The target was ribosomal-protein-alanine N-acetyltransferase from Cohaesibacter: MIFPHKTTSLVTNATFEDISVLTAIHRRSFERGWSASEFQSLLGDKLVNCLVLRRSGFRIKDQIIGFVLTRSVLDESEVLTIAMDPDFRKTGGGRHLMTDLMRKLYGDRVAKLFLEVDVSNKPALSLYQNLGFEKVGERKGYYHSDTGNPSLALIMQVELTATPRQHGNQAGGKEA

The starting binder was a nanobody, numbered sequentially along its chain: EVQLVESGGGLVQAGGSLRLSCVASGIDISDSILAWYRQPPGNERDWVATIIFERTNYADSVKGRFTVSRDNAKNTLYLQMNSLEPEDTATYYCWDVDNDIWGQGTLVTVSS

In silico complex, binder last:
Amino acid sequence: MIFPHKTTSLVTNATFEDISVLTAIHRRSFERGWSASEFQSLLGDKLVNCLVLRRSGFRIKDQIIGFVLTRSVLDESEVLTIAMDPDFRKTGGGRHLMTDLMRKLYGDRVAKLFLEVDVSNKPALSLYQNLGFEKVGERKGYYHSDTGNPSLALIMQVELTATPRQHGNQAGGKEA
Amino acid sequence: EVQLVESGGGLVQAGGSLRLSCVASGIDISDSILAWYRQPPGNERDWVATIIFERTNYADSVKGRFTVSRDNAKNTLYLQMNSLEPEDTATYYCWDVDNDIWGQGTLVTVSS
């Protein structure tokens, strides 16, 4: 009988001790990765939230395999970046990060969440559509030397509540 | 230990209606993100609908004909299917998106 090889995943808030791992994952995921100082600045920003996906299991102790950063202003949030460790893609980690993010934002009474996604990233597009994201715009990128073709990013949005925020924010904005 | 059990499938004539159930154990569906998928014979699973918080979202092919609801007291997710067409023939699965757990599926056959 083979030992069970169960792994568990947990989403938690990032801490400053996580910055070196966040930097490494981001650098492996994007041509221009963000620096440790950029992550330190972002994690210190009161409007910014960072969630990390931690994996544990047989011979695996609390490994961060992905993260998402958002900035929230009033009742809207935007994904600043989302990255999975390339070795852990196609494991459902992006789904896990997004569902926990959306649950947190819903609990915080955030009404809308925005993100950008490259049109060529079919798995991400499918995931976001299945989570209720809809296209609200486009952003054209510059040529990359490899192909010569312009890149296209979709701007997508999801509404997290059926009713817009009516508490505080609306009243406060009018009175200021 | 999370389990989802679909039921309610069967044979129905085109234009008919059917209600599928997905009974959950090991989770509280009132706090869950849940979806319906279907797998037509010989094809891949296609997304049908997602229920998330206060919202439901539907694939274009089923909008206006299918309705998702949940009964928190019975820990059960429902798919009400109206105006069924032969193209709706598939095995229907419910999916716990949070835990990545699928039910065993229930077969729906729509005859012309």
């Amino acid at each position: 009988m083979i030992f069970p090889h169960k792994t568990t995943s947990l989403v938690t808030n990032a801490t400053f001790e996580d910055i070196s791992v966040l930097t490494a994952i981001h650098r492996r995921s994007f041509e221009r990765g963000w620096s440790a100082s950029e992550f330190q600045s972002l994690l210190g920003d009161k409007l910014v939230n960072c969630l990390v996906l931690r994996r544990s299991g047989f011979r695996i102790k609390d490994q961060i395999i992905g993260f998402v950063l958002t900035r929230s202003v009033l009742d809207e949030s935007e994904v600043l970046t989302i990255a999975m460790d390339p070795d852990f893609r196609k494991t459902g980690g992006g789904r896990h990060l997004m569902t926990d993010l959306m649950r947190k934002l819903y609990g915080d009474r955030v009404a809308k969440l925005f993100l950008e996604v490259d049109v060529s990233n079919k798995p991400a597009l499918s995931l976001y559509q299945n989570l209720g994201f809809e296209k609200v715009g486009e952003r054209k990128g510059y040529y990359h030397s490899d192909t010569g073709n312009p890149s296209l990013a979709l701007i997508m949005q999801v509404e997290l509540t059926a009713t817009p925020r009516q508490h505080g924010n609306q009243a406060g904005g009018k009175e200021a | 230990e999370v389990q989802l059990v679909e039921s309610g499938g069967g044979l129905v004539q085109a234009g008919g209606s059917l209600r599928l159930s997905c009974v959950a154990s090991g989770i509280d569906i009132s706090d869950s993100i849940l979806a319906w998928y279907r797998q037509p014979p010989g094809n891949e699973r296609d997304w049908v609908a997602t229920i998330i918080f206060e919202r439901t979202n539907y694939a274009d092919s089923v909008k206006g004909r299918f309705t998702v609801s949940r009964d928190n007291a019975k820990n059960t997710l429902y798919l009400q299917m109206n105006s069924l067409e032969p193209e709706d023939t598939a095995t229907y699965y419910c999916w716990d998106v949070d835990n990545d757990i699928w039910g065993q599926g229930t077969l729906v056959t729509v005859s012309s």

All structures and outcomes described here were computed, and none was measured in an experiment.

Round 1 combined D31Y in the binder's CDR1 with F53Y and R55L in CDR2. D31 had a backbone hydrogen bond with target R103, F53 lay against target M102, R103, Y106 and L160, and R55 formed a salt bridge with target E159. The variant was flagged as probably a far looser binder than the starting design, which remained the current lead. It had no reliable pose, and no single substitution could be blamed.

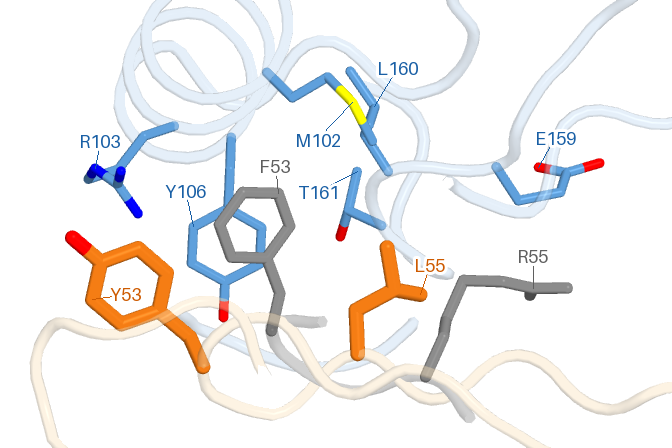
R55L and F53Y are shown with old side chains in gray, new ones in orange and target residues, including Y106 and E159, in blue. Each close-up shows one of several predicted models, with close polar atoms joined by dashes; the discussion ignores those that don't recur across predictions.

Round 2 took D31Y alone, at the backbone contact with target R103. It was predicted to hurt binding severely. The binder could not be placed with confidence, suggesting that a bulky ring was hard to accommodate there in the starting arrangement.

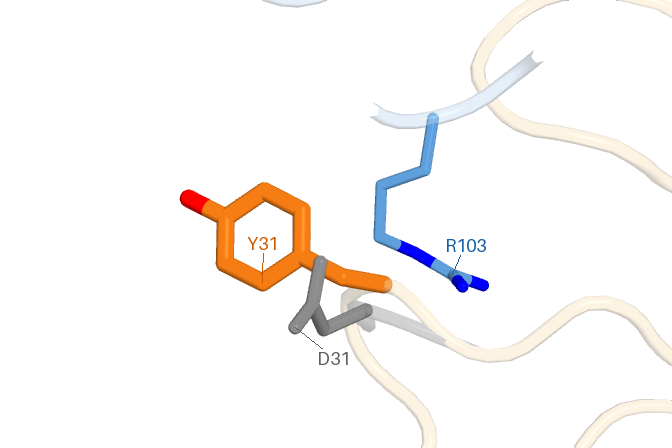
D31Y is overlaid on the earlier pose beside target R103.

Round 3 tried D31Q at the same contact. Modelling suggested poorer binding than the current lead. Q31 kept the backbone hydrogen bond with target R103, so the cost may have come from removing a negative charge near that arginine.

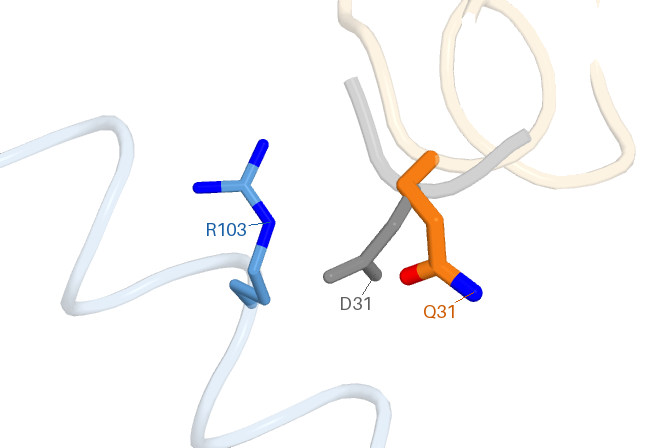
D31Q is shown beside target R103.

Round 4 made S32D, F53P and R55K. S32 in CDR1 had only grazed target R103, while F53 covered the target patch around M102 and R55 paired with target E159. The prediction: a much worse binder. No dependable pose emerged. Proline removes the aromatic ring and constrains the backbone, making it a plausible but unproven cause.

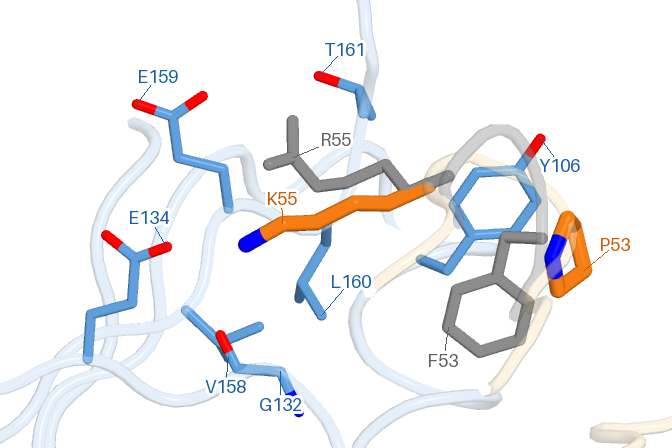
R55K and F53P are overlaid on the earlier pose near target Y106, E159 and L160.

Round 5 paired F53Y, on that same patch, with V97I in CDR3, where valine had rested against target R95. With both installed, the binder was expected to be far inferior. Its placement was uncertain. Burying a tyrosine hydroxyl without a partner is costly and might explain the loss, although V97I could have contributed.

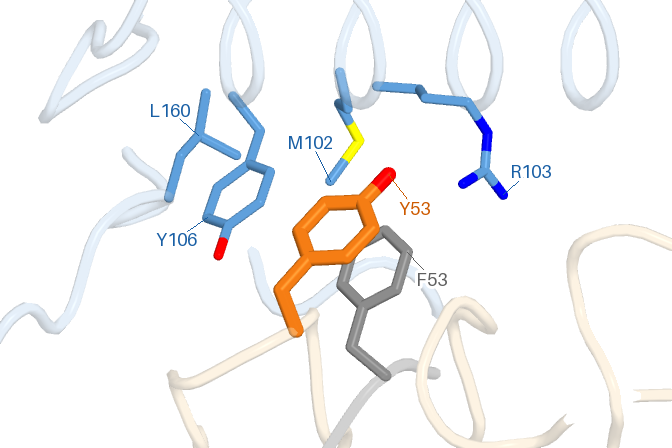
F53Y is shown among target M102, R103, Y106 and L160.

Round 6 combined F53Y and R55L, altering the ring beside target Y106 and the arginine paired with target E159. The pair was flagged as probably binding far more loosely, and it gave no trustworthy pose. The loss in round 1 therefore did not require D31Y.

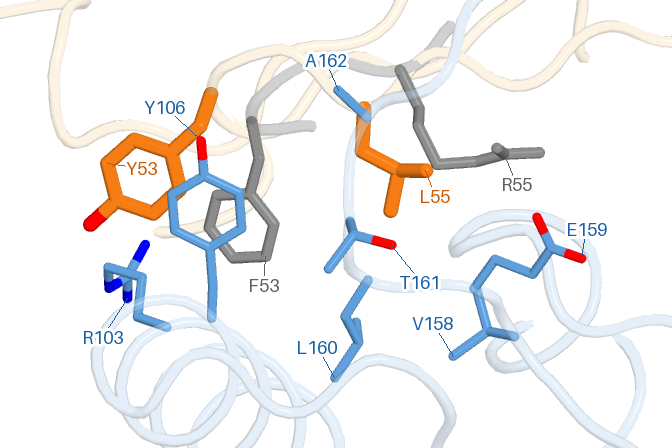
R55L and F53Y are shown near target Y106, E159 and L160.

Round 7 turned to S32R, F53L and D98N. All three original residues had met target R103: S32 lightly, F53 by packing and D98, in CDR3, through a salt bridge. The set was predicted to hurt binding greatly. New contacts could not be assigned, but adding a positive charge and removing a negative one beside an arginine may have been unfavorable.

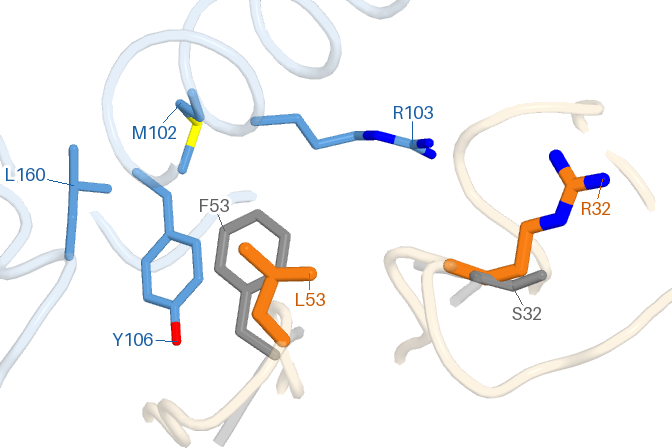
F53L and S32R are shown near target M102, R103 and Y106.

Round 8 made E54I in CDR2, where glutamate had hydrogen-bonded to target Y106 and the backbone of target A162. The calculation suggested much poorer binding and left the pose unresolved. An isoleucine side chain can make neither bond, which probably accounted for the loss.

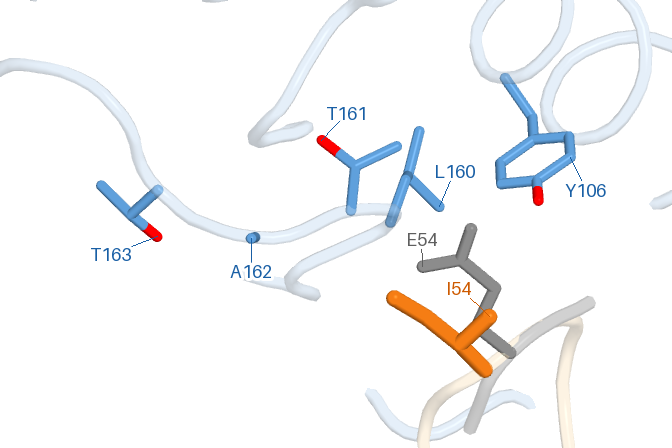
E54I is shown near target Y106 and A162.

Round 9 introduced I33K, F53A and D98S. I33 in CDR1 had touched target T99, while F53 and D98 both engaged target R103. The expected result: a far worse binder. No reliable complex was found. Two hydrophobic side chains and a salt-bridge partner had gone at once, and any of them could have mattered.

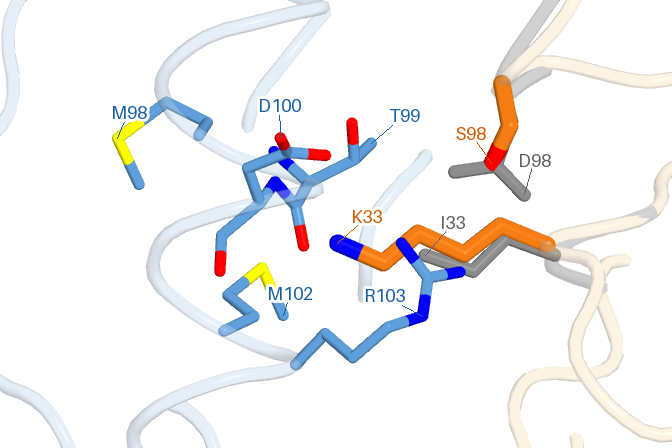
I33K and D98S are overlaid on the earlier pose near target T99, M102 and R103.

Round 10 tested F53E alone, replacing the ring that lay against target M102, R103, Y106 and L160. With glutamate installed, predicted binding was far inferior, and the pose was uncertain. Despite the nearby arginine, this patch appeared to need a broad nonpolar surface more than a complementary charge.

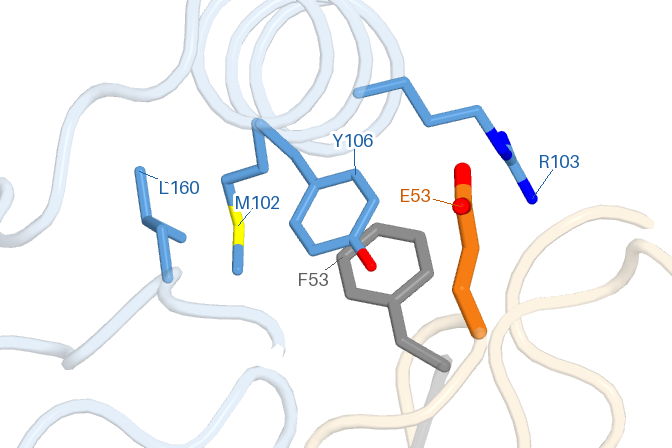
F53E is shown among target M102, R103, Y106 and L160.

Round 11 combined F53E with E54S and D100Y. F53 and E54 had both contacted target Y106, and D100 in CDR3 had formed a salt bridge with target R95. The variant was flagged as probably far looser and lacked a credible pose. F53E had been enough for a large loss, and the additions did not rescue it.

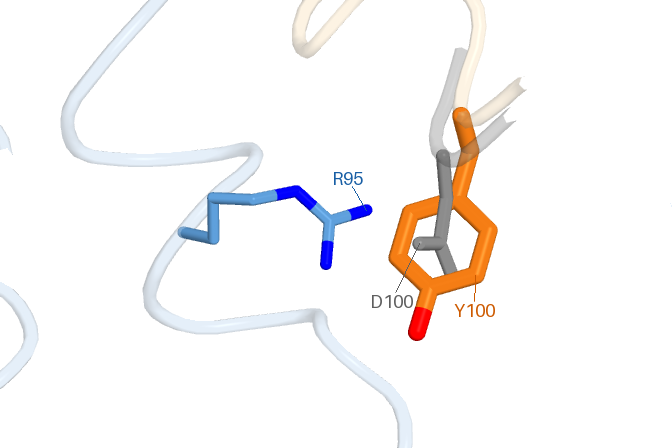
Binder substitution D100Y is overlaid on the earlier pose beside target R95.

Round 12 examined I52G in CDR2, where isoleucine had leaned against target M102. It was predicted to weaken binding sharply, and no clear pose resulted. Glycine may have left a gap and made the loop carrying F53 too flexible.

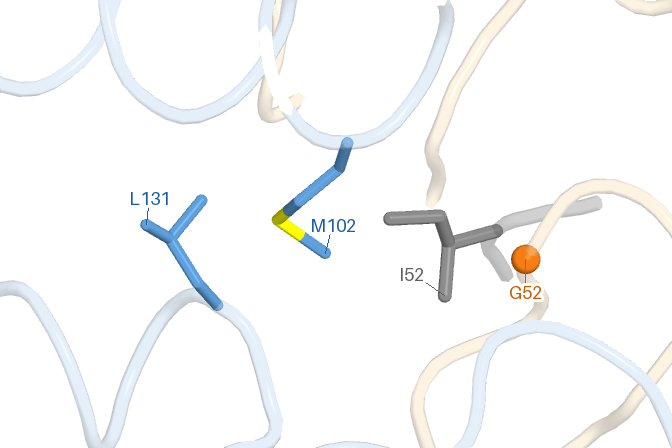
I52G is shown near target M102 and L131.

Round 13 made S32E, F53L and R55F, changing two neighbors of target R103 and the partner of target E159. Modelling suggested much poorer binding, so the starting design was still the current lead. Without a dependable pose, the loss of the F53 ring was only one candidate explanation.

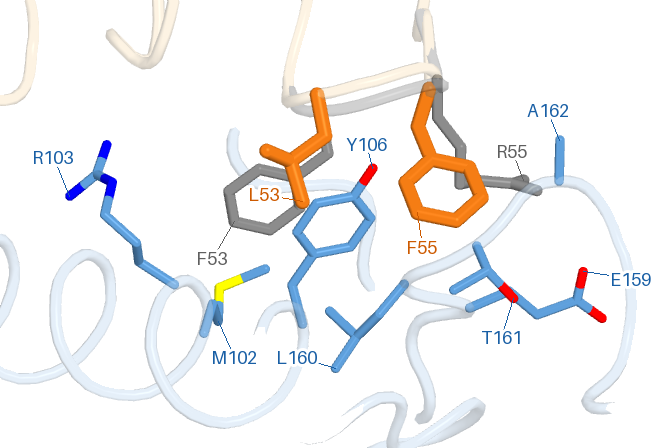
R55F and F53L are overlaid on the earlier pose near target Y106, E159 and L160.

Round 14 combined R55L, N57K and D98T. R55 and D98 had formed salt bridges with target E159 and R103, respectively, and N57 in CDR2 had touched target G132. The prediction: a far better binder, which became the current lead with all three substitutions.

The binder shifted on the target. L55 lay along target E159, L160, T161 and A162. K57 hydrogen-bonded to the backbone of target G132 and formed a salt bridge with target E134, while T98 made a backbone hydrogen bond with target R95 and rested against target T99. Elsewhere, I33 moved from target T99 to M102, binder W95 replaced framework W47 against target N130, and D31 lost its bond with target R103. The new packing and charge pair apparently outweighed the two lost salt bridges, although the credit could not be divided among the substitutions.

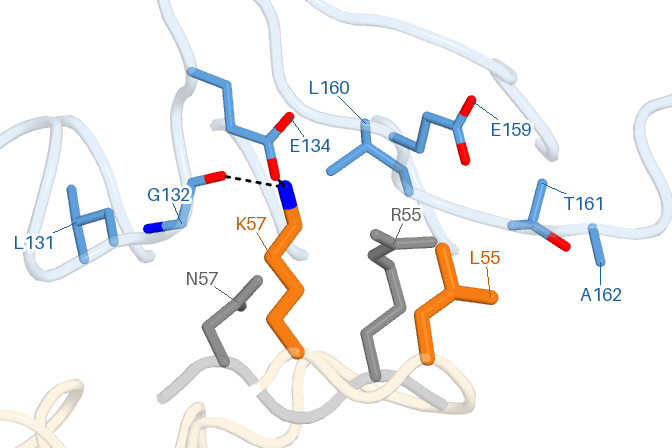
R55L and N57K are shown near target G132, E134 and E159 through A162.

Round 15 made V97Y, where valine now only brushed target R95, N130 and L131. With tyrosine installed, the binder was expected to be inferior to the current lead, and the substitution was dropped. Y97 packed against all three and made a backbone hydrogen bond with target R95, while I33 and I52 also gained contacts. However, the hydrogen bonds from framework Y37 to target N130 and from K57 to target G132 disappeared, as did the contact of L55 with target L160. The large ring seemed to gain its packing at the expense of interactions elsewhere.

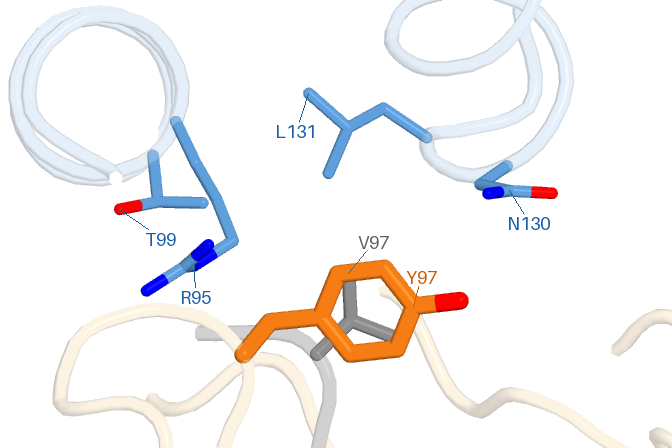
V97Y is shown near target R95, T99, N130 and L131.

Round 16 made I52V, shortening a side chain in marginal contact with target M102, L131, G132, V158 and E159. It was flagged as probably binding more tightly and was carried into the current lead. V52 settled against target V158, and I33 gained a contact with target L131. Valine may have allowed a closer fit while keeping the branched, nonpolar support that glycine had lacked.

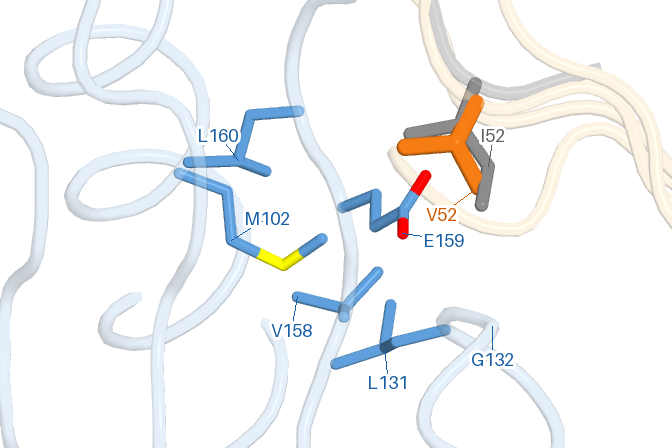
I52V is shown near target M102, L131 and V158.

Round 17 brought together T50K, V52N and F53V in CDR2. T50 had skimmed target N130, V52 had touched target V158, and F53 still covered the target patch around M102. The combination was predicted to hurt binding severely and was discarded. No reliable pose was obtained, but added polarity and reduced hydrophobic surface probably suited this region poorly.

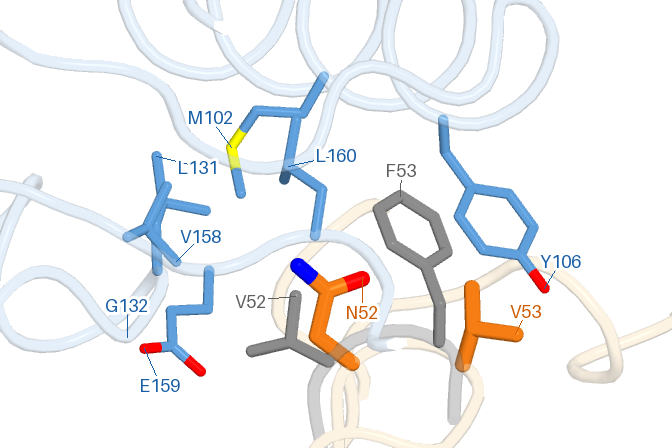
F53V and V52N are overlaid on the earlier pose near target M102, Y106 and V158.

Round 18 paired D31Y with V97I. In the current lead, D31 scarcely reached target R103, and V97 lay against target N130. Modelling suggested better binding, and both substitutions were kept. Y31 packed against target R103 and Y106, while I97 retained the contact with target N130. D31Y alone had been very damaging in round 2, so the shifted pose may have made room for its ring, although its share of this gain was not isolated.

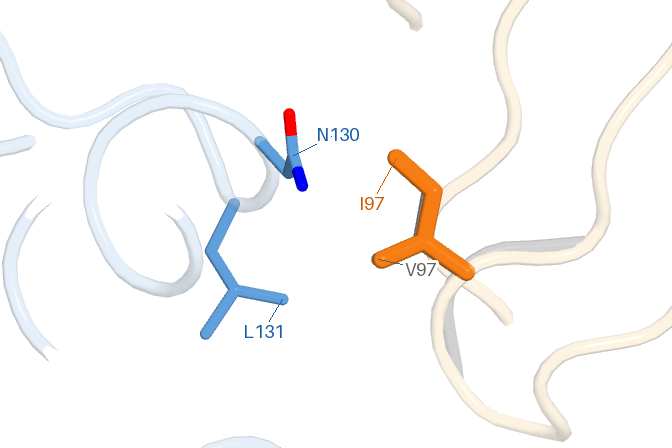
V97I is shown beside target N130 and L131.

The best design overall carried D31Y, I52V, R55L, N57K, V97I and D98T. It had a confidently modelled interface and was predicted to bind far better than the start.

Its sequence was: EVQLVESGGGLVQAGGSLRLSCVASGIDISYSILAWYRQPPGNERDWVATIVFELTKYADSVKGRFTVSRDNAKNTLYLQMNSLEPEDTATYYCWDITNDIWGQGTLVTVSS

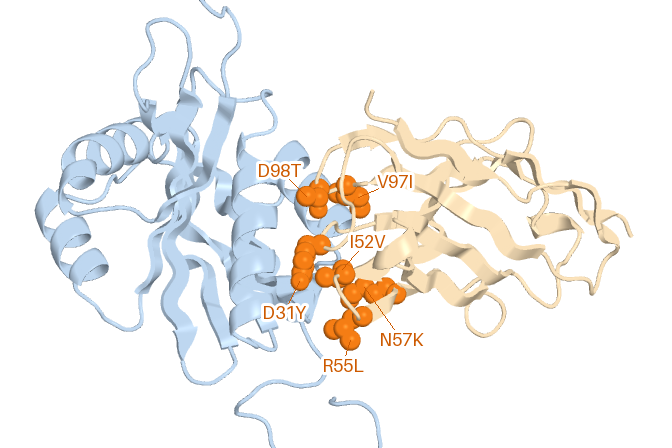
The final complex is shown with the target in pale blue, the binder in pale orange and the side chains that differ from the start as orange spheres.

The predictions favored a binder built around F53, with its ring against target M102, R103, Y106 and L160, and E54 hydrogen-bonded to target Y106. Every variant that replaced either fared far worse, although only F53E and E54I were tested alone. Nearby, they favored aliphatic side chains: I33 against target M102 and L131, a compact valine at binder position 52, and L55 along target E159 through A162. L55 was favored only in the company of K57, which reached target E134, and T98, which met target R95 and T99. Binder Y37, W95 and I97 gathered around target N130, and binder D100 stayed against target R95. The predictions argued against glycine at binder position 52, a negative charge at 53, loss of hydrogen bonding at 54 and a bulky ring at 97, and they accepted tyrosine at 31 only in the rearranged interface, alongside I97.